Biochemist: The target is the terminase small subunit from Streptomycetaceae: MTAKHDPPAGLGDKALVVWTEISEGYDLRIDELRVLEDACREIDLIERLEADLQHAELIVTGSMGQPVASPLVQELRQHRGVLARLLGWLKLPDEEAPAAGGRSASARQAAMTRWGRGA

The starting minibinder is: SVAEAIREALVEMVREKYGDEEAEELFEENAEELDGMLERIVEEYERKPGDEITEEEARDLAEYLYSWVAVQYDLRRLARARRRRQ

Computed backbone of the complex, before any changes:
Amino acid sequence: MTAKHDPPAGLGDKALVVWTEISEGYDLRIDELRVLEDACREIDLIERLEADLQHAELIVTGSMGQPVASPLVQELRQHRGVLARLLGWLKLPDEEAPAAGGRSASARQAAMTRWGRGA
Amino acid sequence: SVAEAIREALVEMVREKYGDEEAEELFEENAEELDGMLERIVEEYERKPGDEITEEEARDLAEYLYSWVAVQYDLRRLARARRRRQ
């Protein structure tokens, strides 16, 4: 099925792929579409910051002479955190939400044993 | 070495946050990109005058890589949820 909703204007290639895959894979409500748009805008901003960082230093000299992460690196960490929060808000549909009060410790232990985790 | 210190810090963060199995999958799936980012960090760190990297510096630089990994985890999680919704 093609995209159910036109992508926001001005998205770069990576953000457009994310928009298309999520919007085509789910029947999103209007509020979810707005959150997805915000996430796609963060993806574009992160790409621009990453491109800027290709031409800048990752590590600069701190006030006491020590090597420290540059302001661009700090901005990237911040925007990646925003993106993770937006994607986390898109709980489509109950993305492996923890089982609320349903399972015993022995049921969980059996599942871990089946997947070969030992202990 | 600078590379080893940062790598060890990153592995510890990812395993602590996501568990050993998820961490292994994340690293395996993203190894090439992570290697490239780490190589650049190491090159730039080694250009600066100074002593051996401290644990605090290695952790700070590893947090940059960790932030990238966290995004990959969330994107992968949403892809898995999409397949279940079918």
């Amino acid at each position: 099925m093609t995209a159910k909703h036109d992508p926001p204007a001005g998205l770069g290639d990576k953000a457009l792929v994310v928009w298309t895959e999520i919007s085509e894979g789910y029947d999103l409500r209007i509020d979810e579409l707005r959150v997805l748009e915000d996430a796609c805008r963060e993806i574009d901003l992160i790409e621009r910051l990453e491109a800027d960082l290709q031409h800048a230093e990752l590590i600069v000299t701190g006030s006491m002479g020590q090597p420290v992460a540059s302001p661009l690196v700090q901005e990237l960490r911040q925007h990646r955190g925003v993106l993770a929060r937006l994607l986390g808000w898109l709980k489509l549909p109950d993305e492996e939400a923890p089982a609320a009060g349903g399972r015993s410790a022995s049921a969980r232990q059996a599942a871990m044993t089946r997947w070969g985790r030992g202990a | 070495s600078v590379a080893e210190a940062i790598r060890e810090a990153l592995v510890e963060m990812v395993r602590e946050k996501y568990g050993d199995e998820e961490a292994e999958e994340l690293f395996e799936e993203n190894a090439e990109e992570l290697d490239g980012m780490l190589e650049r960090i190491v090159e730039e760190y080694e250009r600066k005058p100074g002593d051996e990297i401290t644990e605090e510096e290695a952790r700070d630089l590893a947090e940059y890589l960790y932030s990238w990994v966290a995004v990959q985890y969330d994107l992968r999680r949403l892809a898995r949820a999409r397949r279940r919704r079918q």

Structural biologist: All structures and binding outcomes here are predictions, untested by experiment.

Biochemist: The starting binder is our baseline. Its E44 hydrogen-bonds to the backbone of target L58 and I59, V71 touches target R80 and L83, and D74 touches target L87. Would E44N/V71Q/D74I be worth keeping?

Structural biologist: No, predicted binding declines. N44 loses the bond to target I59 and Q71 loses target R80, while I74 still meets L87. Asparagine may be too short to make both bonds, but any of the swaps could contribute.

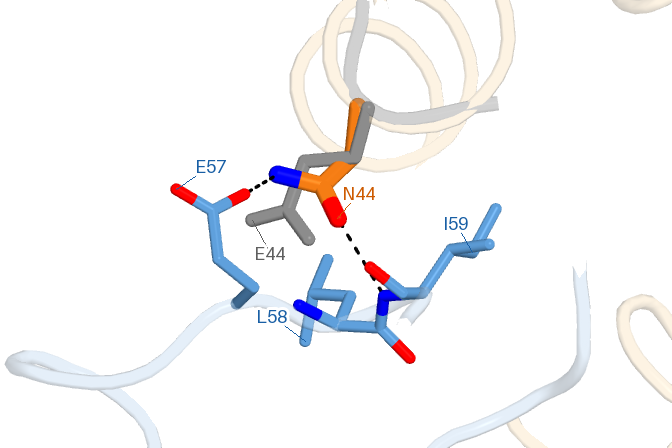
E44N beside target E57, L58 and I59, with the old side chain in gray overlaid on the new pose, the new one orange and the target blue. Only one of the repeated predictions is pictured each time, with dashes for its possible hydrogen bonds; only those that persist from model to model count as bonds in the text.

Biochemist: Binder E21 has no stable contact, D60 forms a salt bridge with target R77, and S67 touches that arginine and hydrogen-bonds to target R80. True or false: E21D/D60N/S67D changes binding very little.

Structural biologist: False; modelled binding deteriorates. Neutral N60 loses the salt bridge. D67 forms its own with target R77, but the hydrogen bonds from binder positions 64 and 67 to target R80 disappear, so relocating the charge seems not to compensate.

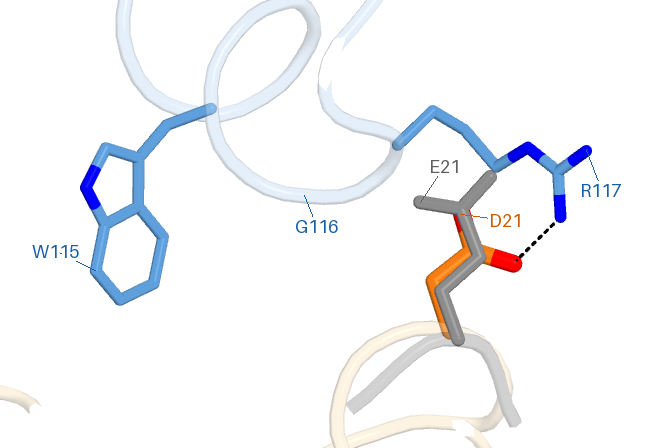
Binder E21D with target W115, G116 and R117.

Biochemist: Binder D60 pairs with target R77, and Y64 nestles among target L53, L58, V73, L76 and R77. The binder's own R77 bonds to target L87 and E95. Would D60F/Y64L/R77Q hurt binding?

Structural biologist: Yes, it's predicted to hurt badly. No reliable bound arrangement emerges, so new contacts can't be described. Removing two salt bridges and a well-surrounded aromatic ring together is probably too much.

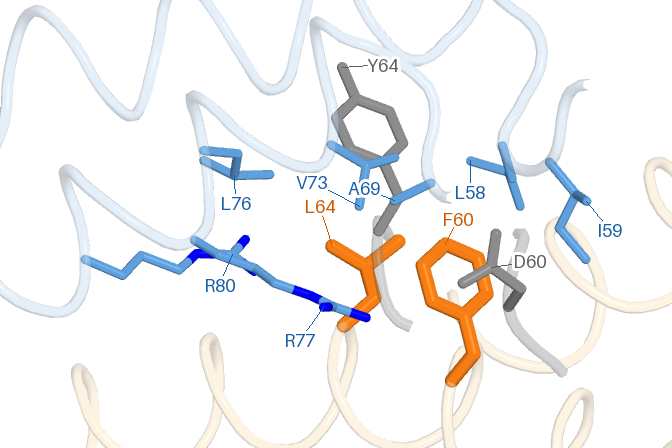
Y64L and D60F with target L58, V73, L76, R77 and R80.

Biochemist: Binder V71 rests against target R80 and L83. Is binding lower or higher after V71A alone?

Structural biologist: Lower, in the prediction. Alanine only grazes target R80 and no longer reaches L83, and binder Y64 loses its hydrogen bond to R80. The site appears to need more nonpolar bulk than one methyl group.

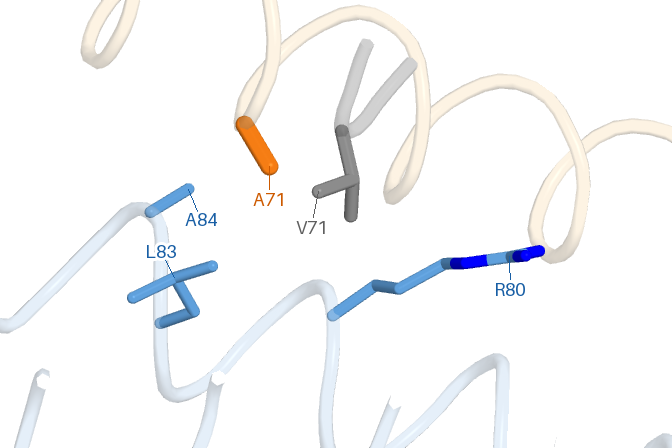
V71A with target R80, L83 and A84.

Biochemist: Binder R40 hydrogen-bonds to the backbone of target L53 and A56 and leans on L58, while binder L75 touches target L87. Should R40L/L75I bind worse than the baseline?

Structural biologist: Yes, it's expected to be far worse, and the binder can't be placed with confidence. A leucine side chain cannot donate arginine's hydrogen bonds, a plausible cause, though isoleucine's branching may also disturb the helix at 75.

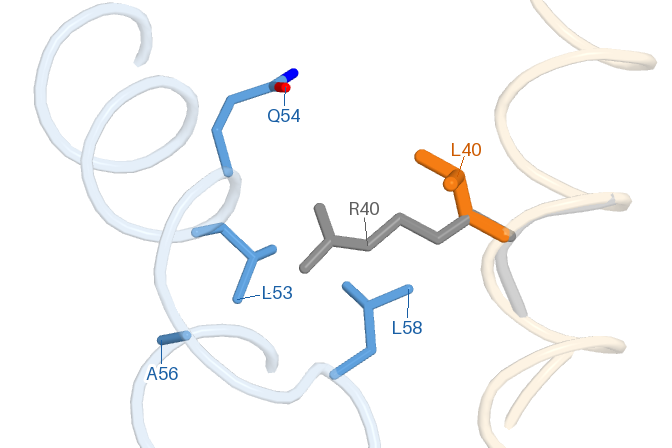
R40L overlaid on the baseline pose, with target L53, Q54, A56 and L58.

Biochemist: Binder E21 has no steady partner, and binder R80 just brushes target E96. Binder R82 lies against target E21, G25 and Y26. With E21M/R80Y/R82F, would the complex be more or less stable?

Structural biologist: About equally stable, as modelled. M21 and Y80 make no lasting contact. F82 meets target I22, Y26, L28 and L90 but gives up a backbone hydrogen bond to Y26, so gains and losses may cancel.

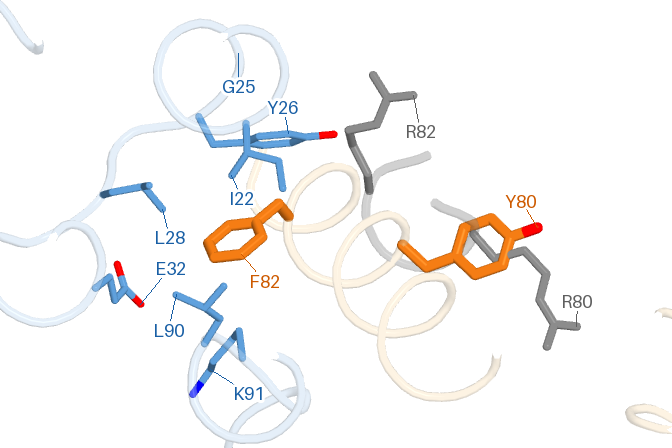
R82F and R80Y with target I22, Y26, L28 and L90.

Biochemist: Back to binder E44, with its bonds to the backbone of target L58 and I59. Would E44L be worth adopting?

Structural biologist: No, predicted binding falls sharply, leaving no trustworthy pose. Leucine's side chain can make neither bond. Asparagine keeps one in a design that suffers less, which suggests these polar contacts anchor the binder.

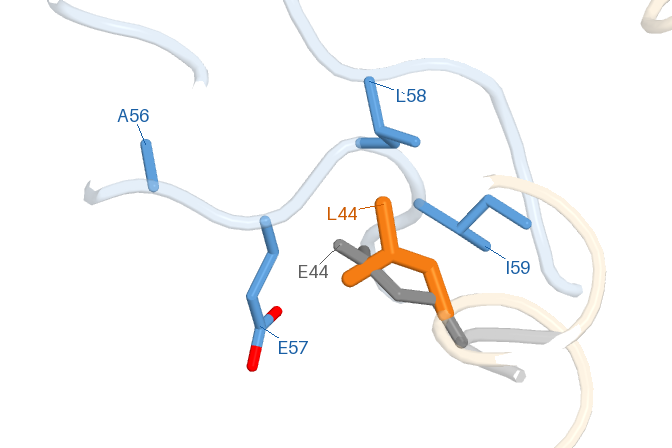
E44L overlaid on the baseline pose, with target A56, E57, L58 and I59.

Biochemist: Binder K48 forms a salt bridge with target E57, bonds to the I59 backbone and touches P67; binder E21 remains unengaged. True or false: E21Q/K48G changes binding very little.

Structural biologist: True, by the prediction. Neither new residue holds a target contact. The lysine looks dispensable, which its contacts don't explain.

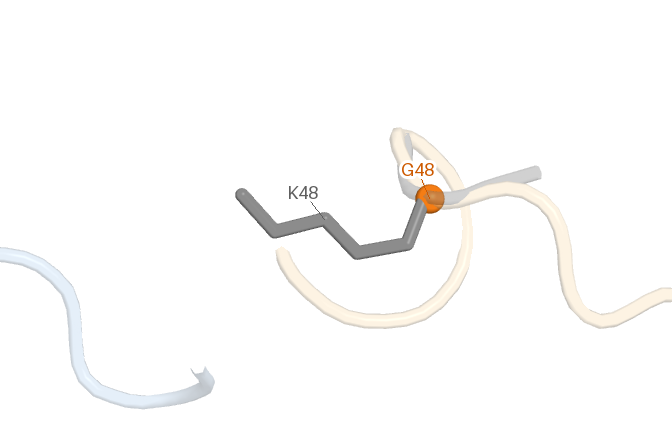
K48G, with the old binder overlaid on the new pose and no target residue near enough to draw.

Biochemist: Binder E57 skims target P67, and binder R80 skims target E96. Would E57Y/R80N hurt how the binder sticks?

Structural biologist: No, no real effect is predicted. Y57 settles against target V68, and N80 has no steady partner. That small addition apparently counts for little.

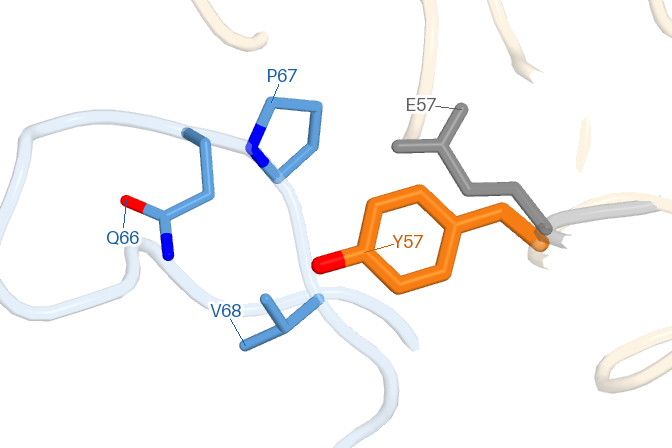
Binder E57Y with target Q66, P67 and V68, the old binder overlaid on the new pose.

Biochemist: Binder R82 contacts target E21, G25 and Y26. Is binding lower or higher after R82L alone?

Structural biologist: Predicted binding is higher, and this becomes the baseline. L82 keeps those neighbours and adds target I22, though the hydrogen bond to Y26 goes. Binder R77 also gains a bond to the backbone of target L90. A compact hydrophobic side chain seems to suit this patch; the phenylalanine design's lack of gain could reflect shape or its accompanying swaps.

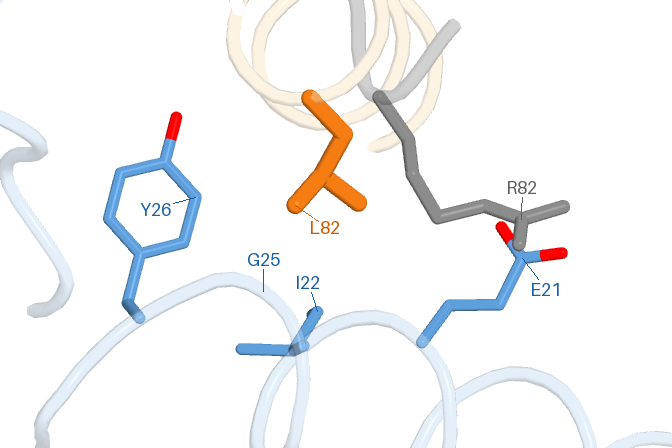
R82L with target E21, I22, G25 and Y26.

Biochemist: Binder P49, in the second helix, hardly reaches target G65, and binder R83 has no stable contact. Should P49F/R83E bind worse than the baseline?

Structural biologist: No, it's expected to bind better, and both swaps carry forward. F49 covers target I59, T61, Q66 and P67, while E83 stays unengaged. The ring lying across the target's strands is the likelier cause, although it isn't tested alone.

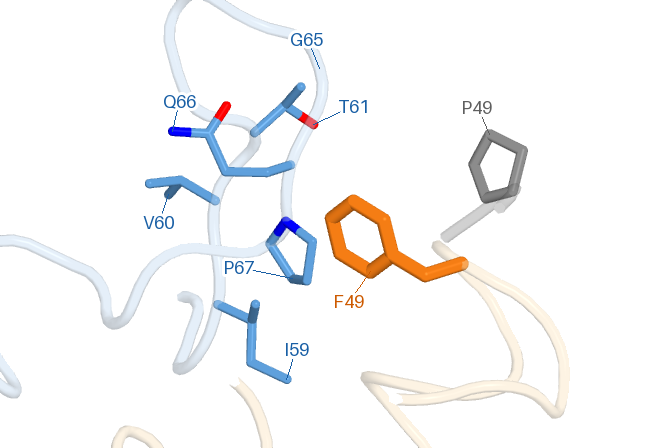
P49F with target I59, T61, G65, Q66 and P67.

Biochemist: Binder V71 sits against target R80 and L83. Would V71I make the complex more or less stable?

Structural biologist: Computed stability is about equal, so valine stays. Isoleucine keeps both contacts and adds target A84. Valine seemingly supplies enough nonpolar bulk already, whereas alanine is too small and glutamine perhaps too polar.

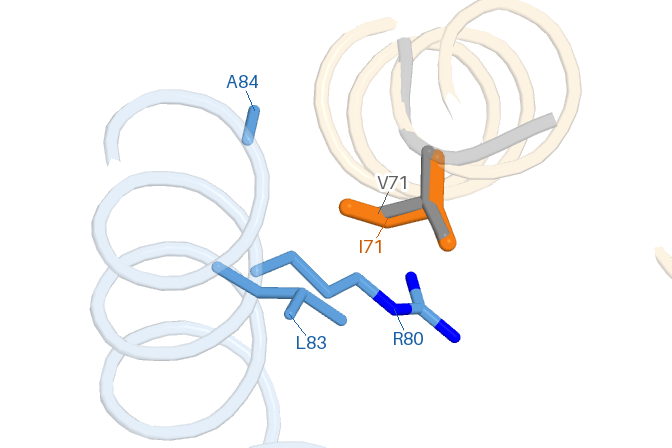
V71I with target R80, L83 and A84.

Biochemist: Binder E63 forms a salt bridge with target R77, and W68 lies against target R80. Would E63S/W68F be worth keeping?

Structural biologist: Not especially; predicted binding barely changes. S63 hydrogen-bonds to target R77, and F68 still meets target R80. Each smaller residue probably preserves enough of the original interaction.

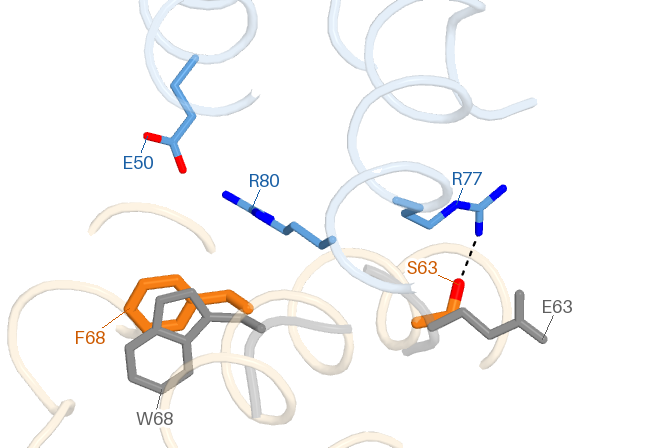
E63S and W68F with target E50, R77 and R80.

Biochemist: In this baseline, binder A31 grazes target R114 and W115, and D35 makes a salt bridge to the former and a hydrogen bond to the latter. Binder Y64 touches target L53, L58 and V73. True or false: A31W/D35I/Y64W changes binding very little.

Structural biologist: False; modelled binding deteriorates, and the binder shifts. W31 touches target R114, I35 touches W115, and W64 keeps tyrosine's partners. Losing aspartate's polar bonds or accommodating larger rings could be responsible, but this design can't separate them.

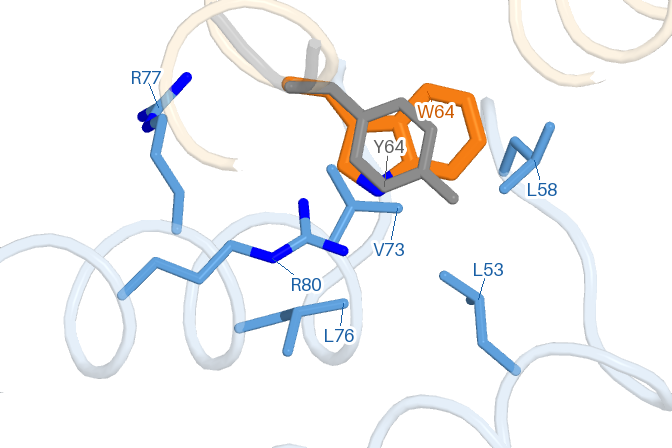
Y64W with target L53, L58, V73 and R80.

Biochemist: Binder R7 bonds to the backbone of target R114 and touches W115. Binder D20 has no steady partner, and binder E57 now rests on target P67. Would R7M/D20N/E57F hurt binding?

Structural biologist: No, it's actually predicted to help, and all three join the baseline. F57 contacts target I59, P67, V68 and A69, while M7 and N20 make no lasting contact. This broader nonpolar fit may explain why it fares better than the Y57 design. However, the baseline and companion swaps differ, and the pose shifts, bringing binder E29 against target R108.

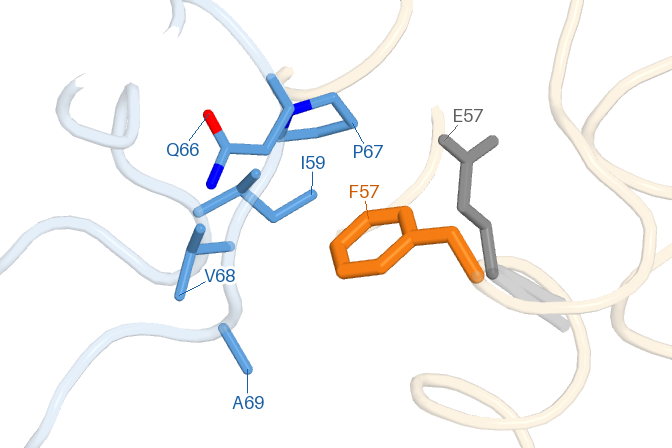
Binder E57F with target I59, P67, V68 and A69.

Biochemist: Binder E25 touches target S104, E32 brushes target R117, and E63 pairs with target R77. Is binding lower or higher after E25M/E32D/E63D?

Structural biologist: Neither; the prediction is essentially the same, so the baseline stands. M25 only skims target S104, and D32 has no stable contact. D63 keeps the salt bridge, which probably helps make the change harmless.

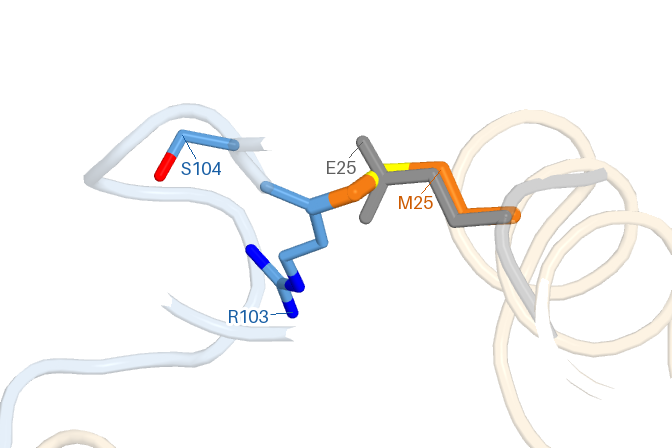
E25M with target R103 and S104.

Biochemist: Which design comes out best overall?

Structural biologist: The one carrying R7M/D20N/P49F/E57F/R82L/R83E, which is predicted to bind far better than the start, with a confidently modelled interface: SVAEAIMEALVEMVREKYGNEEAEELFEENAEELDGMLERIVEEYERKFGDEITEEFARDLAEYLYSWVAVQYDLRRLARALERRQ

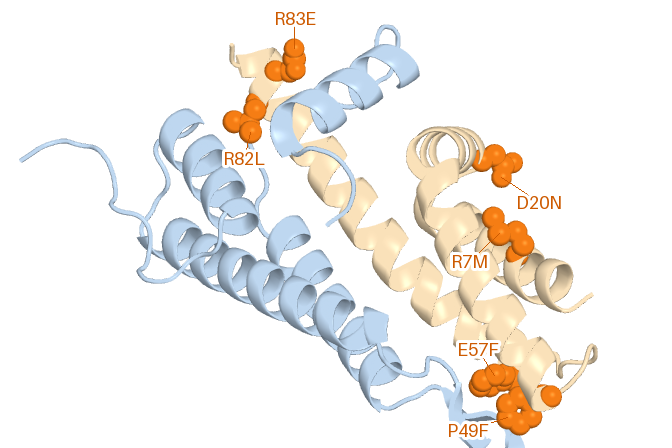
The final complex, with the target pale blue, the binder pale orange and side chains that differ from the start as orange spheres.

Biochemist: So what does this target want from a binder?

Structural biologist: The predictions favor hydrophobic side chains on two patches. One is leucine at binder position 82, against target I22 and Y26, the only gain traced to a single swap. The other is phenylalanine at 49 and 57, over the target strands around I59 and P67.

They also favor keeping polar anchors: binder E44, and probably R40, bonding to the target backbone between L53 and I59. Designs that retain binder D60 opposite target R77, binder Y64 against target V73 and L76, and binder R77 opposite target E95 fare better too, though that evidence comes from combined swaps. Binder position 71 suits valine or isoleucine, while 48, 63, 68 and 80 tolerate the changes tried.

The predictions argue against shrinking binder V71 to alanine and, more tentatively, against replacing binder Y64 or removing the charge at 35 or 60. Above all, they disfavor trading the polar anchors for hydrophobic side chains that cannot make their hydrogen bonds.